Biochemist: How does a small protein grip a surface where exposed aromatic and aliphatic side chains lie among charges of both signs? That is the problem posed by this site on an internalin from Paenibacillus.

The target sequence is: MHKTQLEFDEAIKDKDIEILKIWNCKIKDYSKLNSLTRLEELEIFSFEGTLSDICNLMNLSKLRLIHMPKVNKLDELALLTNLVELSLESLPSWDSSGKTLVFDNFIPIGQLSNLKKLVIMKGIVKEHGLKPLGQLKKLQKFETDNTFSMYDFAWLSSQLGDVDCKYFKSYHEVSYSQCKKCGSNKVRLAGVTRNGLLCPNCNKNKILEHEQIFNDIVSASK

The starting minibinder, of 65 residues, is: SRIDAILAPYADDLDDEQLQDLALILRVRFDFERLQAEIEALATGTAPPEQRRRSVREAENPFAR

In silico complex, binder last:
């Protein structure tokens, strides 16, 4: 047993813990987390476990995982019905393998009917795209990066309406980059990962074409 | 935002994927700084009563390389 594992095992003897944050610890056995039945918030950076280690935390309202290489199947998330905030932040460069984490599908997330905030960073999904997230009728904020298609973003925007998400518009302004010719802040095109940072004046026709396609998808999906 | 200000000098030299990766790393770094402050507040007894119910914050500095 590692020294860090011993420290973890000792700390969780207090079964009344409501908030637990574990950052970059050397823990190999997370299974005792399920005994923390009062836990309301859990945050783990460098999570080498699986969702079976936490799927019995019925009072959990906030879950944040940062670098979770074994969490590609999300099925047990559906058991955490009290979740209000969920954050899955993939860091593919962190584990030196360079492997991108690919989630099987987001159907279990779509069943979290109390969810108000969703964060998915560097998320790649094998099946169904963002479609299961259309069921999240209480969602207020979807924070993500530009790893999904324009179709996925446009379609989801048509289903969810008033959600705070940068990619529910066909493009958005960025403040860190200006056009060298005209000085305007550039815009980032939703669903375009390569060459999608454009000047609104110099690349006007490309931006308008992208916007028309985005809007056509939204209209067809209502 | 603080992340946007840090990224601005490099925006011309990096592509979209590189900028997104750097922004994510900076986000995790700032969250670590917040966690460090929280751990210190608990150790000095200056944290609010609710925060004193936190038990495990074992943090090894992931950016100390």
């Amino acid at each position: 047993m590692h020294k860090t594992q011993l420290e973890f095992d000792e700390a969780i003897k207090d079964k009344d813990i409501e908030i637990l944050k574990i950052w970059n610890c050397k823990i190999k056995d997370y299974s005792k987390l399920n005994s923390l039945t009062r836990l309301e918030e859990l945050e783990i950076f460098s999570f080498e476990g699986t969702l079976s280690d936490i799927c019995n935390l019925m009072n959990l309202s906030k879950l944040r995982l940062i670098h979770m290489p074994k969490v590609n199947k999300l099925d047990e998330l559906a058991l955490l019905t009290n979740l209000v905030e969920l954050s899955l932040e993939s860091l593919p460069s962190w584990d030196s393998s360079g492997k991108t984490l690919v989630f099987d599908n987001f159907i279990p997330i779509g069943q979290l009917s109390n969810l108000k905030k969703l964060v998915i960073m560097k998320g790649i999904v094998k099946e169904h795209g963002l479609k299961p997230l259309g069921q999240l009728k209480k969602l207020q904020k979807f924070e993500t990066d530009n790893t999904f298609s324009m179709y996925d973003f446009a379609w989801l925007s048509s289903q969810l309406g008033d959600v705070d998400c940068k990619y529910f518009k066909s493009y958005h302004e960025v403040s860190y980059s200006q056009c060298k010719k005209c000085g305007s802040n550039k815009v980032r095109l939703a669903g375009v990962t390569r060459n999608g940072l454009l000047c609104p004046n110099c690349n006007k026709n490309k931006i308008l074409e992208h916007e028309q396609i985005f809007n056509d998808i939204v209209s067809a999906s209502k | 935002s603080r992340i946007d200000a840090i990224l601005a000098p490099y925006a011309d030299d990096l592509d979209d994927e590189q900028l997104q990766d750097l922004a994510l790393i900076l986000r995790v770094r700032f969250d670590f700084e917040r966690l460090q402050a929280e751990i210190e507040a608990l150790a000095t007894g200056t944290a609010p009563p609710e925060q004193r119910r936190r038990s495990v914050r074992e943090a090894e500095n992931p950016f100390a390389r």

Structural biologist: It has to cover the greasy patches while giving nearby charges suitable partners. The starting design presents two helices and a strand flanked by loops. All structures here are computed, and each effect comes from a model's assessment of the interface rather than a measurement. We compare each variant with the reference, the best design so far.

Biochemist: Imagine a variant differing from the start only by D12E and D31N. How does its affinity compare?

Structural biologist: It is predicted to be far lower. Binder D12, in the first helix, pairs with target K180, while D31, in the second, pairs with target R64 and touches W23. Glutamate lengthens one acid, and asparagine neutralizes the other. No reliable binding arrangement emerges, and either swap could be responsible.

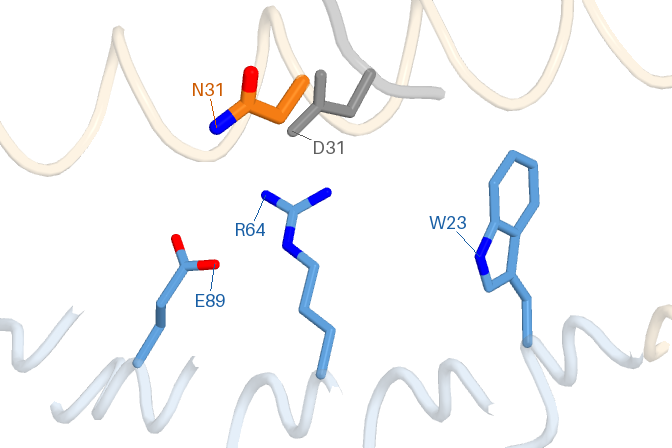
D31N is shown with target W23, R64 and E89, with the old side chain gray, the new one orange and target residues blue. Each close-up shows one of several predicted models, with close polar atoms joined by dashes; the text follows the consensus of the predictions, so the two can differ.

Biochemist: Quick check on D12W with R53W: gain, loss, or wash?

Structural biologist: A large predicted loss. In the reference, D12 forms a salt bridge with target K180, and loop residue R53 forms one with target E18. Bulky, uncharged tryptophan can replace neither, which may be why the binder has no convincing placement.

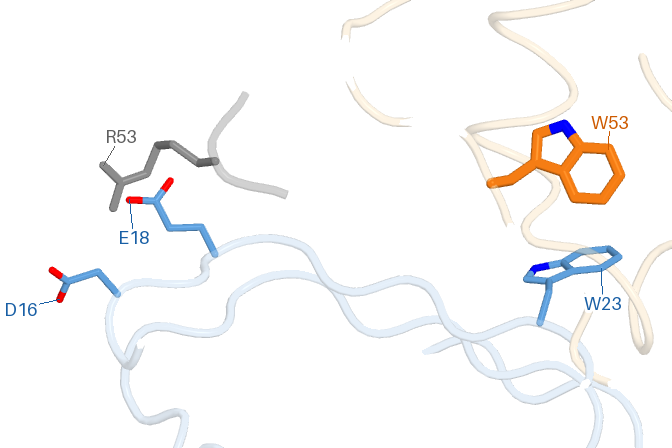
R53W is laid onto the earlier design's pose beside target D16, E18 and W23.

Biochemist: Is R54P neutral for binding?

Structural biologist: No, it is predicted to be detrimental. Binder R54 rests against target I19, just ahead of the binder's strand. Proline removes the long side chain and backbone NH, and restricts the loop's shape. Any of these might matter, since the variant's position is uncertain.

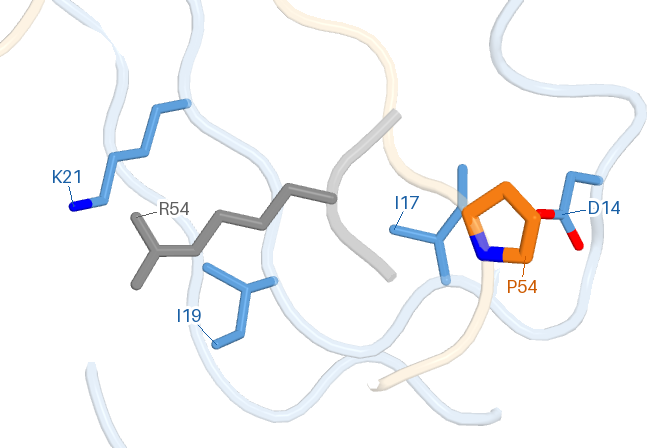
R54P is laid onto the earlier design's pose near target D14, I17, I19 and K21.

Biochemist: Is the I25Q variant likely to gain or lose affinity?

Structural biologist: It is predicted to gain, and becomes the reference. Isoleucine at this second-helix position has no consistent partner, whereas glutamine's amide hydrogen-bonds to target S93. Binder D21 also turns to S93, giving up target K122, while binder L7 gains contact with target Y176 and binder R54 with target D14. The benefit may be spread across these adjustments.

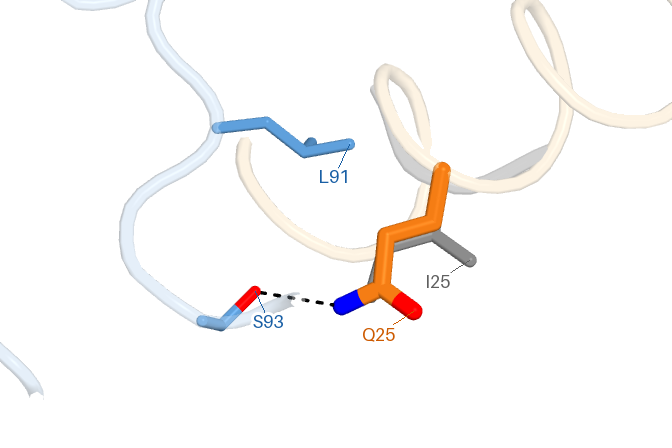
I25Q is shown with target L91 and S93.

Biochemist: Can you tell me whether F32L improves affinity?

Structural biologist: No, predicted affinity drops sharply. Binder F32, in the second helix, lies against target W23, and with leucine the model cannot settle on a complex. I infer that a smaller, branched side chain covers the indole less well than an aromatic ring does.

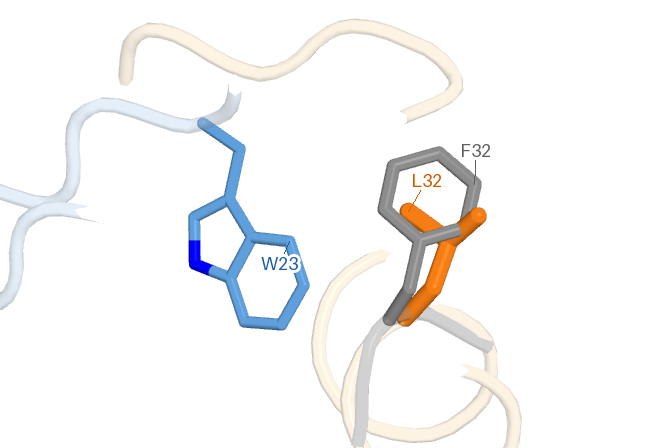
F32L is shown beside target W23.

Biochemist: Suppose the reference takes on V56W and R65I. How does that compare?

Structural biologist: Its expected affinity is much lower. Binder V56 nestles against target I17 and L20, with backbone hydrogen bonds to target I19 and K21. The binder's terminal R65 only grazes target W94. Tryptophan might crowd the paired strands, but there is no dependable structure, and the swaps aren't separated.

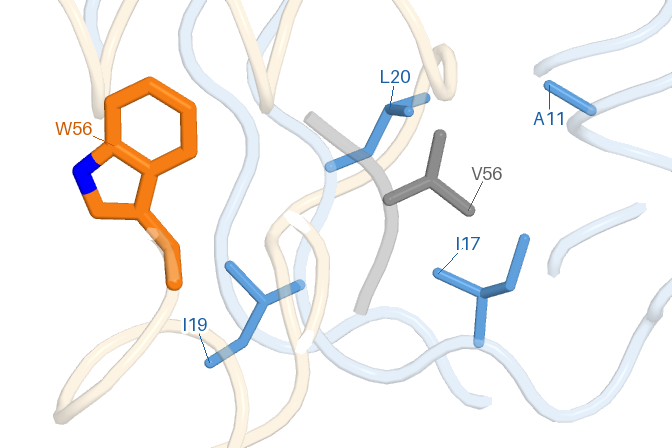
V56W is laid onto the earlier design's pose among target A11, I17, I19 and L20.

Biochemist: And E58L: gain, loss, or wash?

Structural biologist: A predicted gain, so it joins I25Q in the reference. This strand position trades a salt bridge with target K3 for nonpolar contact with target F8 and A11, keeping its backbone bonds to target K21 and W23. Covering that greasy patch is apparently worth more than the ion pair.

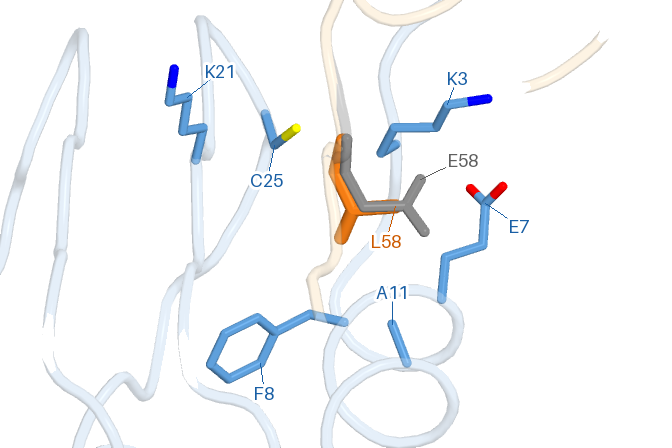
E58L is shown with target K3, E7, F8, A11, K21 and C25.

Biochemist: Is D16N a neutral change?

Structural biologist: No, it is computed to be strongly detrimental. Binder D16, early in the second helix, forms a salt bridge with target R188. Asparagine has nearly the same size but no charge, and the variant finds no trustworthy placement. That suggests the charge itself matters.

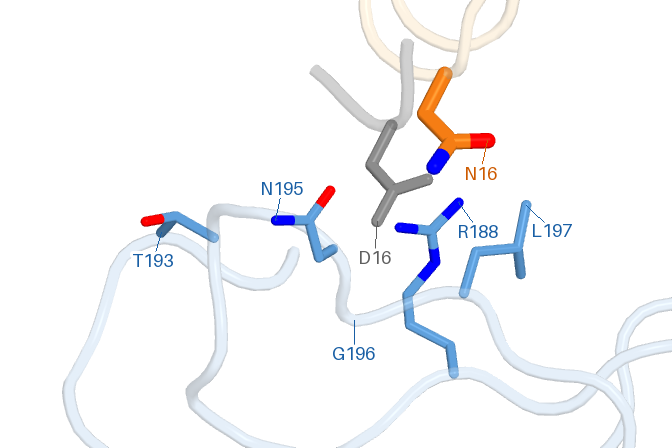
D16N is shown with target R188, T193, N195, G196 and L197.

Biochemist: How do you assess D31E together with V56I?

Structural biologist: It is expected to lose affinity. Binder E31 retains target W23 and R64, but its longer reach brings it near the like charge of target E43. Binder I56 keeps valine's partners, while binder V28 loses target W23 and I66. Repulsion or disturbed packing could explain the loss, and neither swap can be singled out.

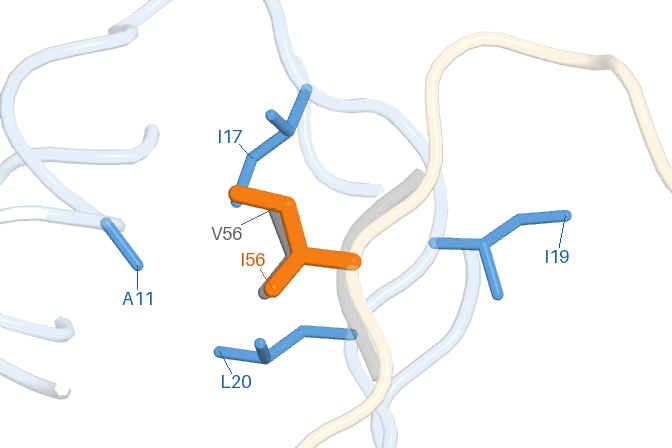
V56I is shown with target A11, I17, I19 and L20.

Biochemist: Does D21M with V28R improve affinity?

Structural biologist: No, modelled affinity falls steeply, leaving no clear binding mode. Methionine cannot reproduce binder D21's hydrogen bond to target S93. Binder V28 sits among target W23, F45, I66 and L91, a hydrophobic patch that probably accommodates a long, charged arginine poorly. Both swaps may contribute.

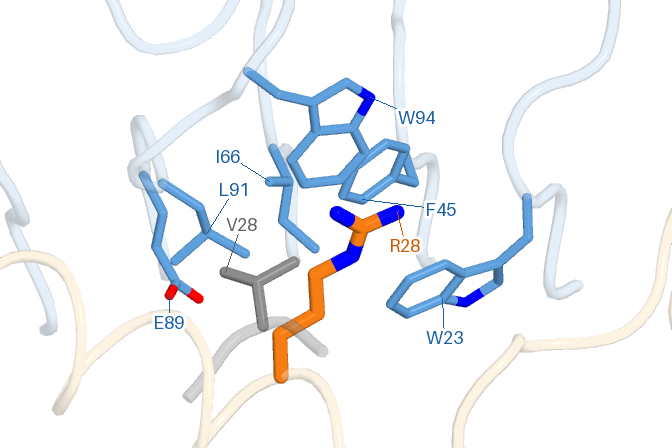
V28R is shown with target W23, F45, I66, E89, L91 and W94.

Biochemist: Picture the reference with only Q36M changed. Where does its affinity stand?

Structural biologist: It is predicted to be comparable, so Q36 stays. Neither side chain at this second-helix position keeps contact with the target. A few contacts shift elsewhere, with no evident net effect.

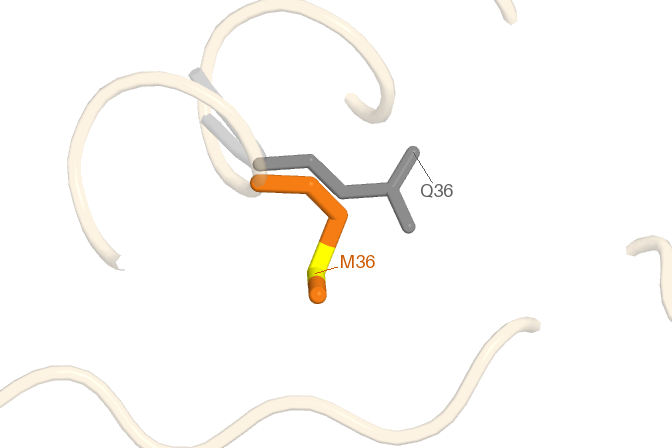
Q36M is shown with no target residue close enough to draw.

Biochemist: V28M plus R34Q: gain, loss, or wash?

Structural biologist: A predicted gain, and both enter the reference. Binder M28 keeps target I66 and L91 and reaches E89, but leaves W23 and F45. Binder Q25 trades its bond to target S93 for contact with L91. Position 34 has no steady partner before or after, although in the starting model R34 lies near target K21 and R64. Removing its charge might ease repulsion, but this pair alone cannot assign credit.

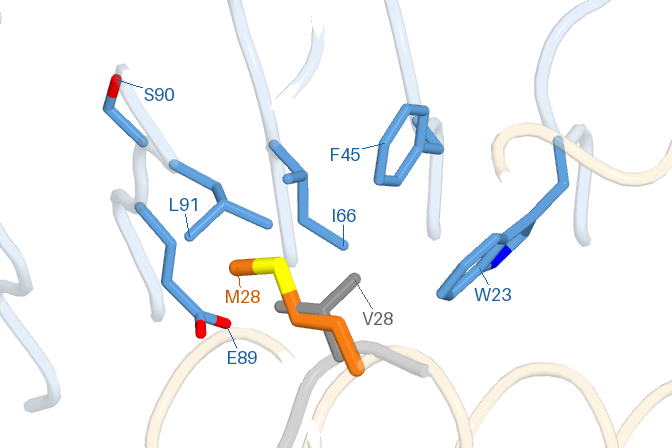
V28M is shown with target W23, F45, I66, E89, S90 and L91.

Biochemist: Is E60L with P62W neutral?

Structural biologist: No, the prediction is unfavorable. Binder L60 keeps its backbone pairing with target W23, but loses glutamate's contacts with target M1 and K3, including a hydrogen bond to the K3 backbone. In the following loop, W62 meets the same target residues as proline: W23, N24, F45 and W94. Its backbone bond to W94 disappears, however. Added hydrophobicity seemingly fails to repay the lost polar contacts.

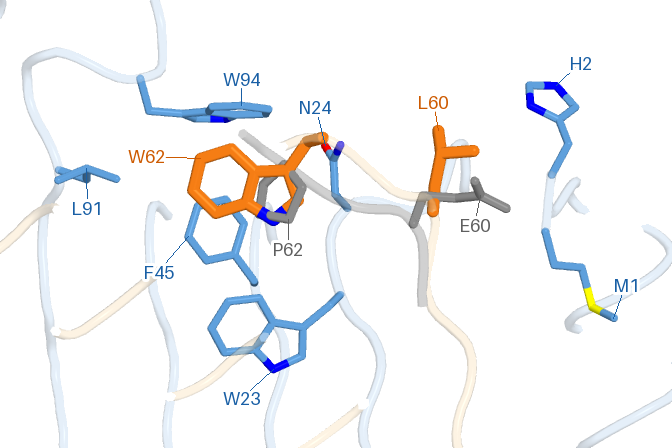
E60L and P62W are shown with target M1, H2, W23, N24, F45, L91 and W94.

Biochemist: Would you expect L7G to gain or lose affinity?

Structural biologist: It is predicted to lose. Binder L7 leans on target Y176, which glycine scarcely reaches. Binder D4 also loses its packing against that ring, and binder A11 leaves target S177. Glycine may both remove contact surface and loosen the first helix.

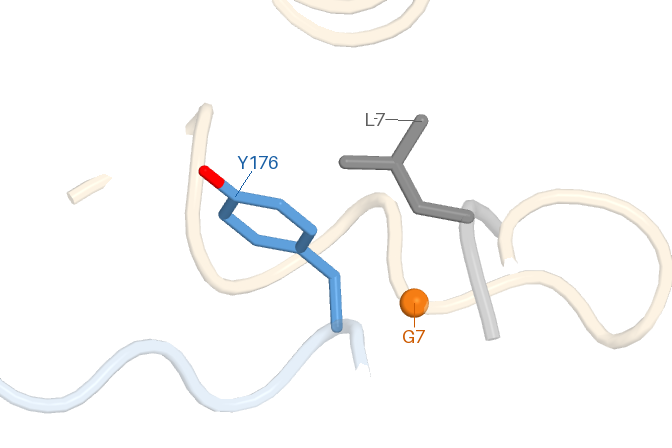
L7G is shown beside target Y176.

Biochemist: Does M28V combined with R57Y improve affinity?

Structural biologist: No, predicted affinity is steady, and the reference stands. Valine regains target W23 and F45 while giving up E89. On the binder's strand, tyrosine lies against target K21, where arginine puts two positive charges close together. The swaps could each be neutral, or they could cancel.

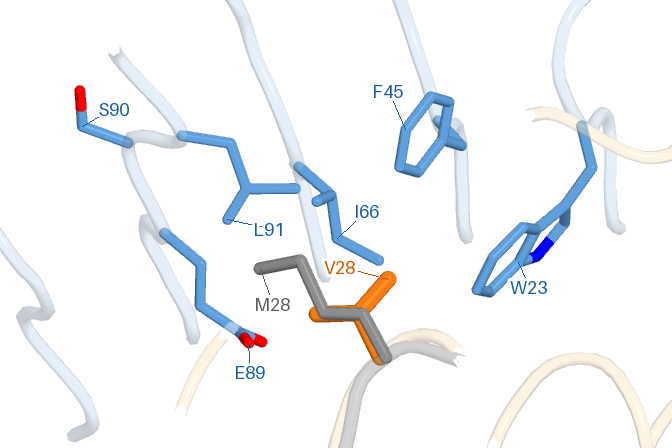
M28V is shown with target W23, F45, I66, E89, S90 and L91.

Biochemist: Then imagine R57Y alone. How does it compare?

Structural biologist: Computed affinity is roughly unchanged, so R57 stays. Tyrosine again contacts target K21, but binder R53 loses its salt bridge with target E18, perhaps offsetting any benefit. With Y57 present, valine and methionine at 28 thus fare similarly, hinting that R34Q contributes to the earlier gain.

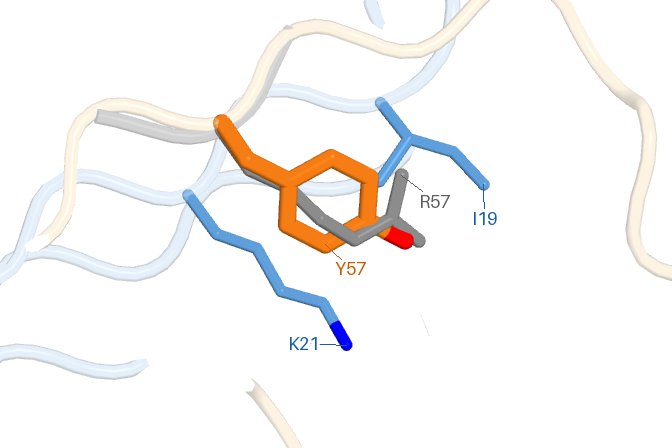
R57Y is shown with target I19 and K21.

Biochemist: Which design is best overall?

Structural biologist: The one carrying I25Q, V28M, R34Q and E58L. It is predicted to bind far better than the start, with a confidently modelled interface.

Its sequence is: SRIDAILAPYADDLDDEQLQDLALQLRMRFDFEQLQAEIEALATGTAPPEQRRRSVRLAENPFAR

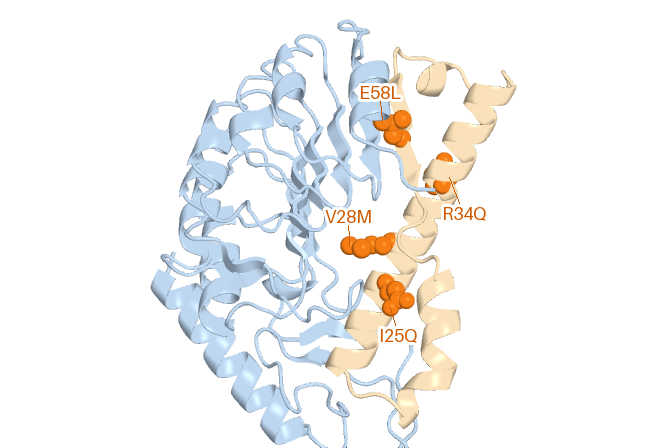
The final complex shows the target in pale blue and the binder in pale orange, with side chains that differ from the start as orange spheres.

Biochemist: So what does this target want from a binder?

Structural biologist: The predictions favor fitted hydrophobic contacts bordered by matched charges. On the binder's helices, that means leucine at 7 against target Y176, an acid at 16 for target R188, and phenylalanine at 32 against target W23. Glutamine is preferred to isoleucine at 25, and either valine or methionine suits 28. The binder's strand should pair with the target's backbone and offer leucine at 58 to target F8 and A11.

More tentatively, because the evidence comes from paired swaps, they favor aspartates at binder positions 12, 21 and 31, uncharged glutamine at 34, arginine at 53, compact valine at 56, and the hydrogen-bonding E60 and P62. They discourage glycine at 7, proline at 54 and neutralizing 16, and probably also charge at 28, bulk at 56, or trading a polar contact for a hydrophobe that finds no new partner.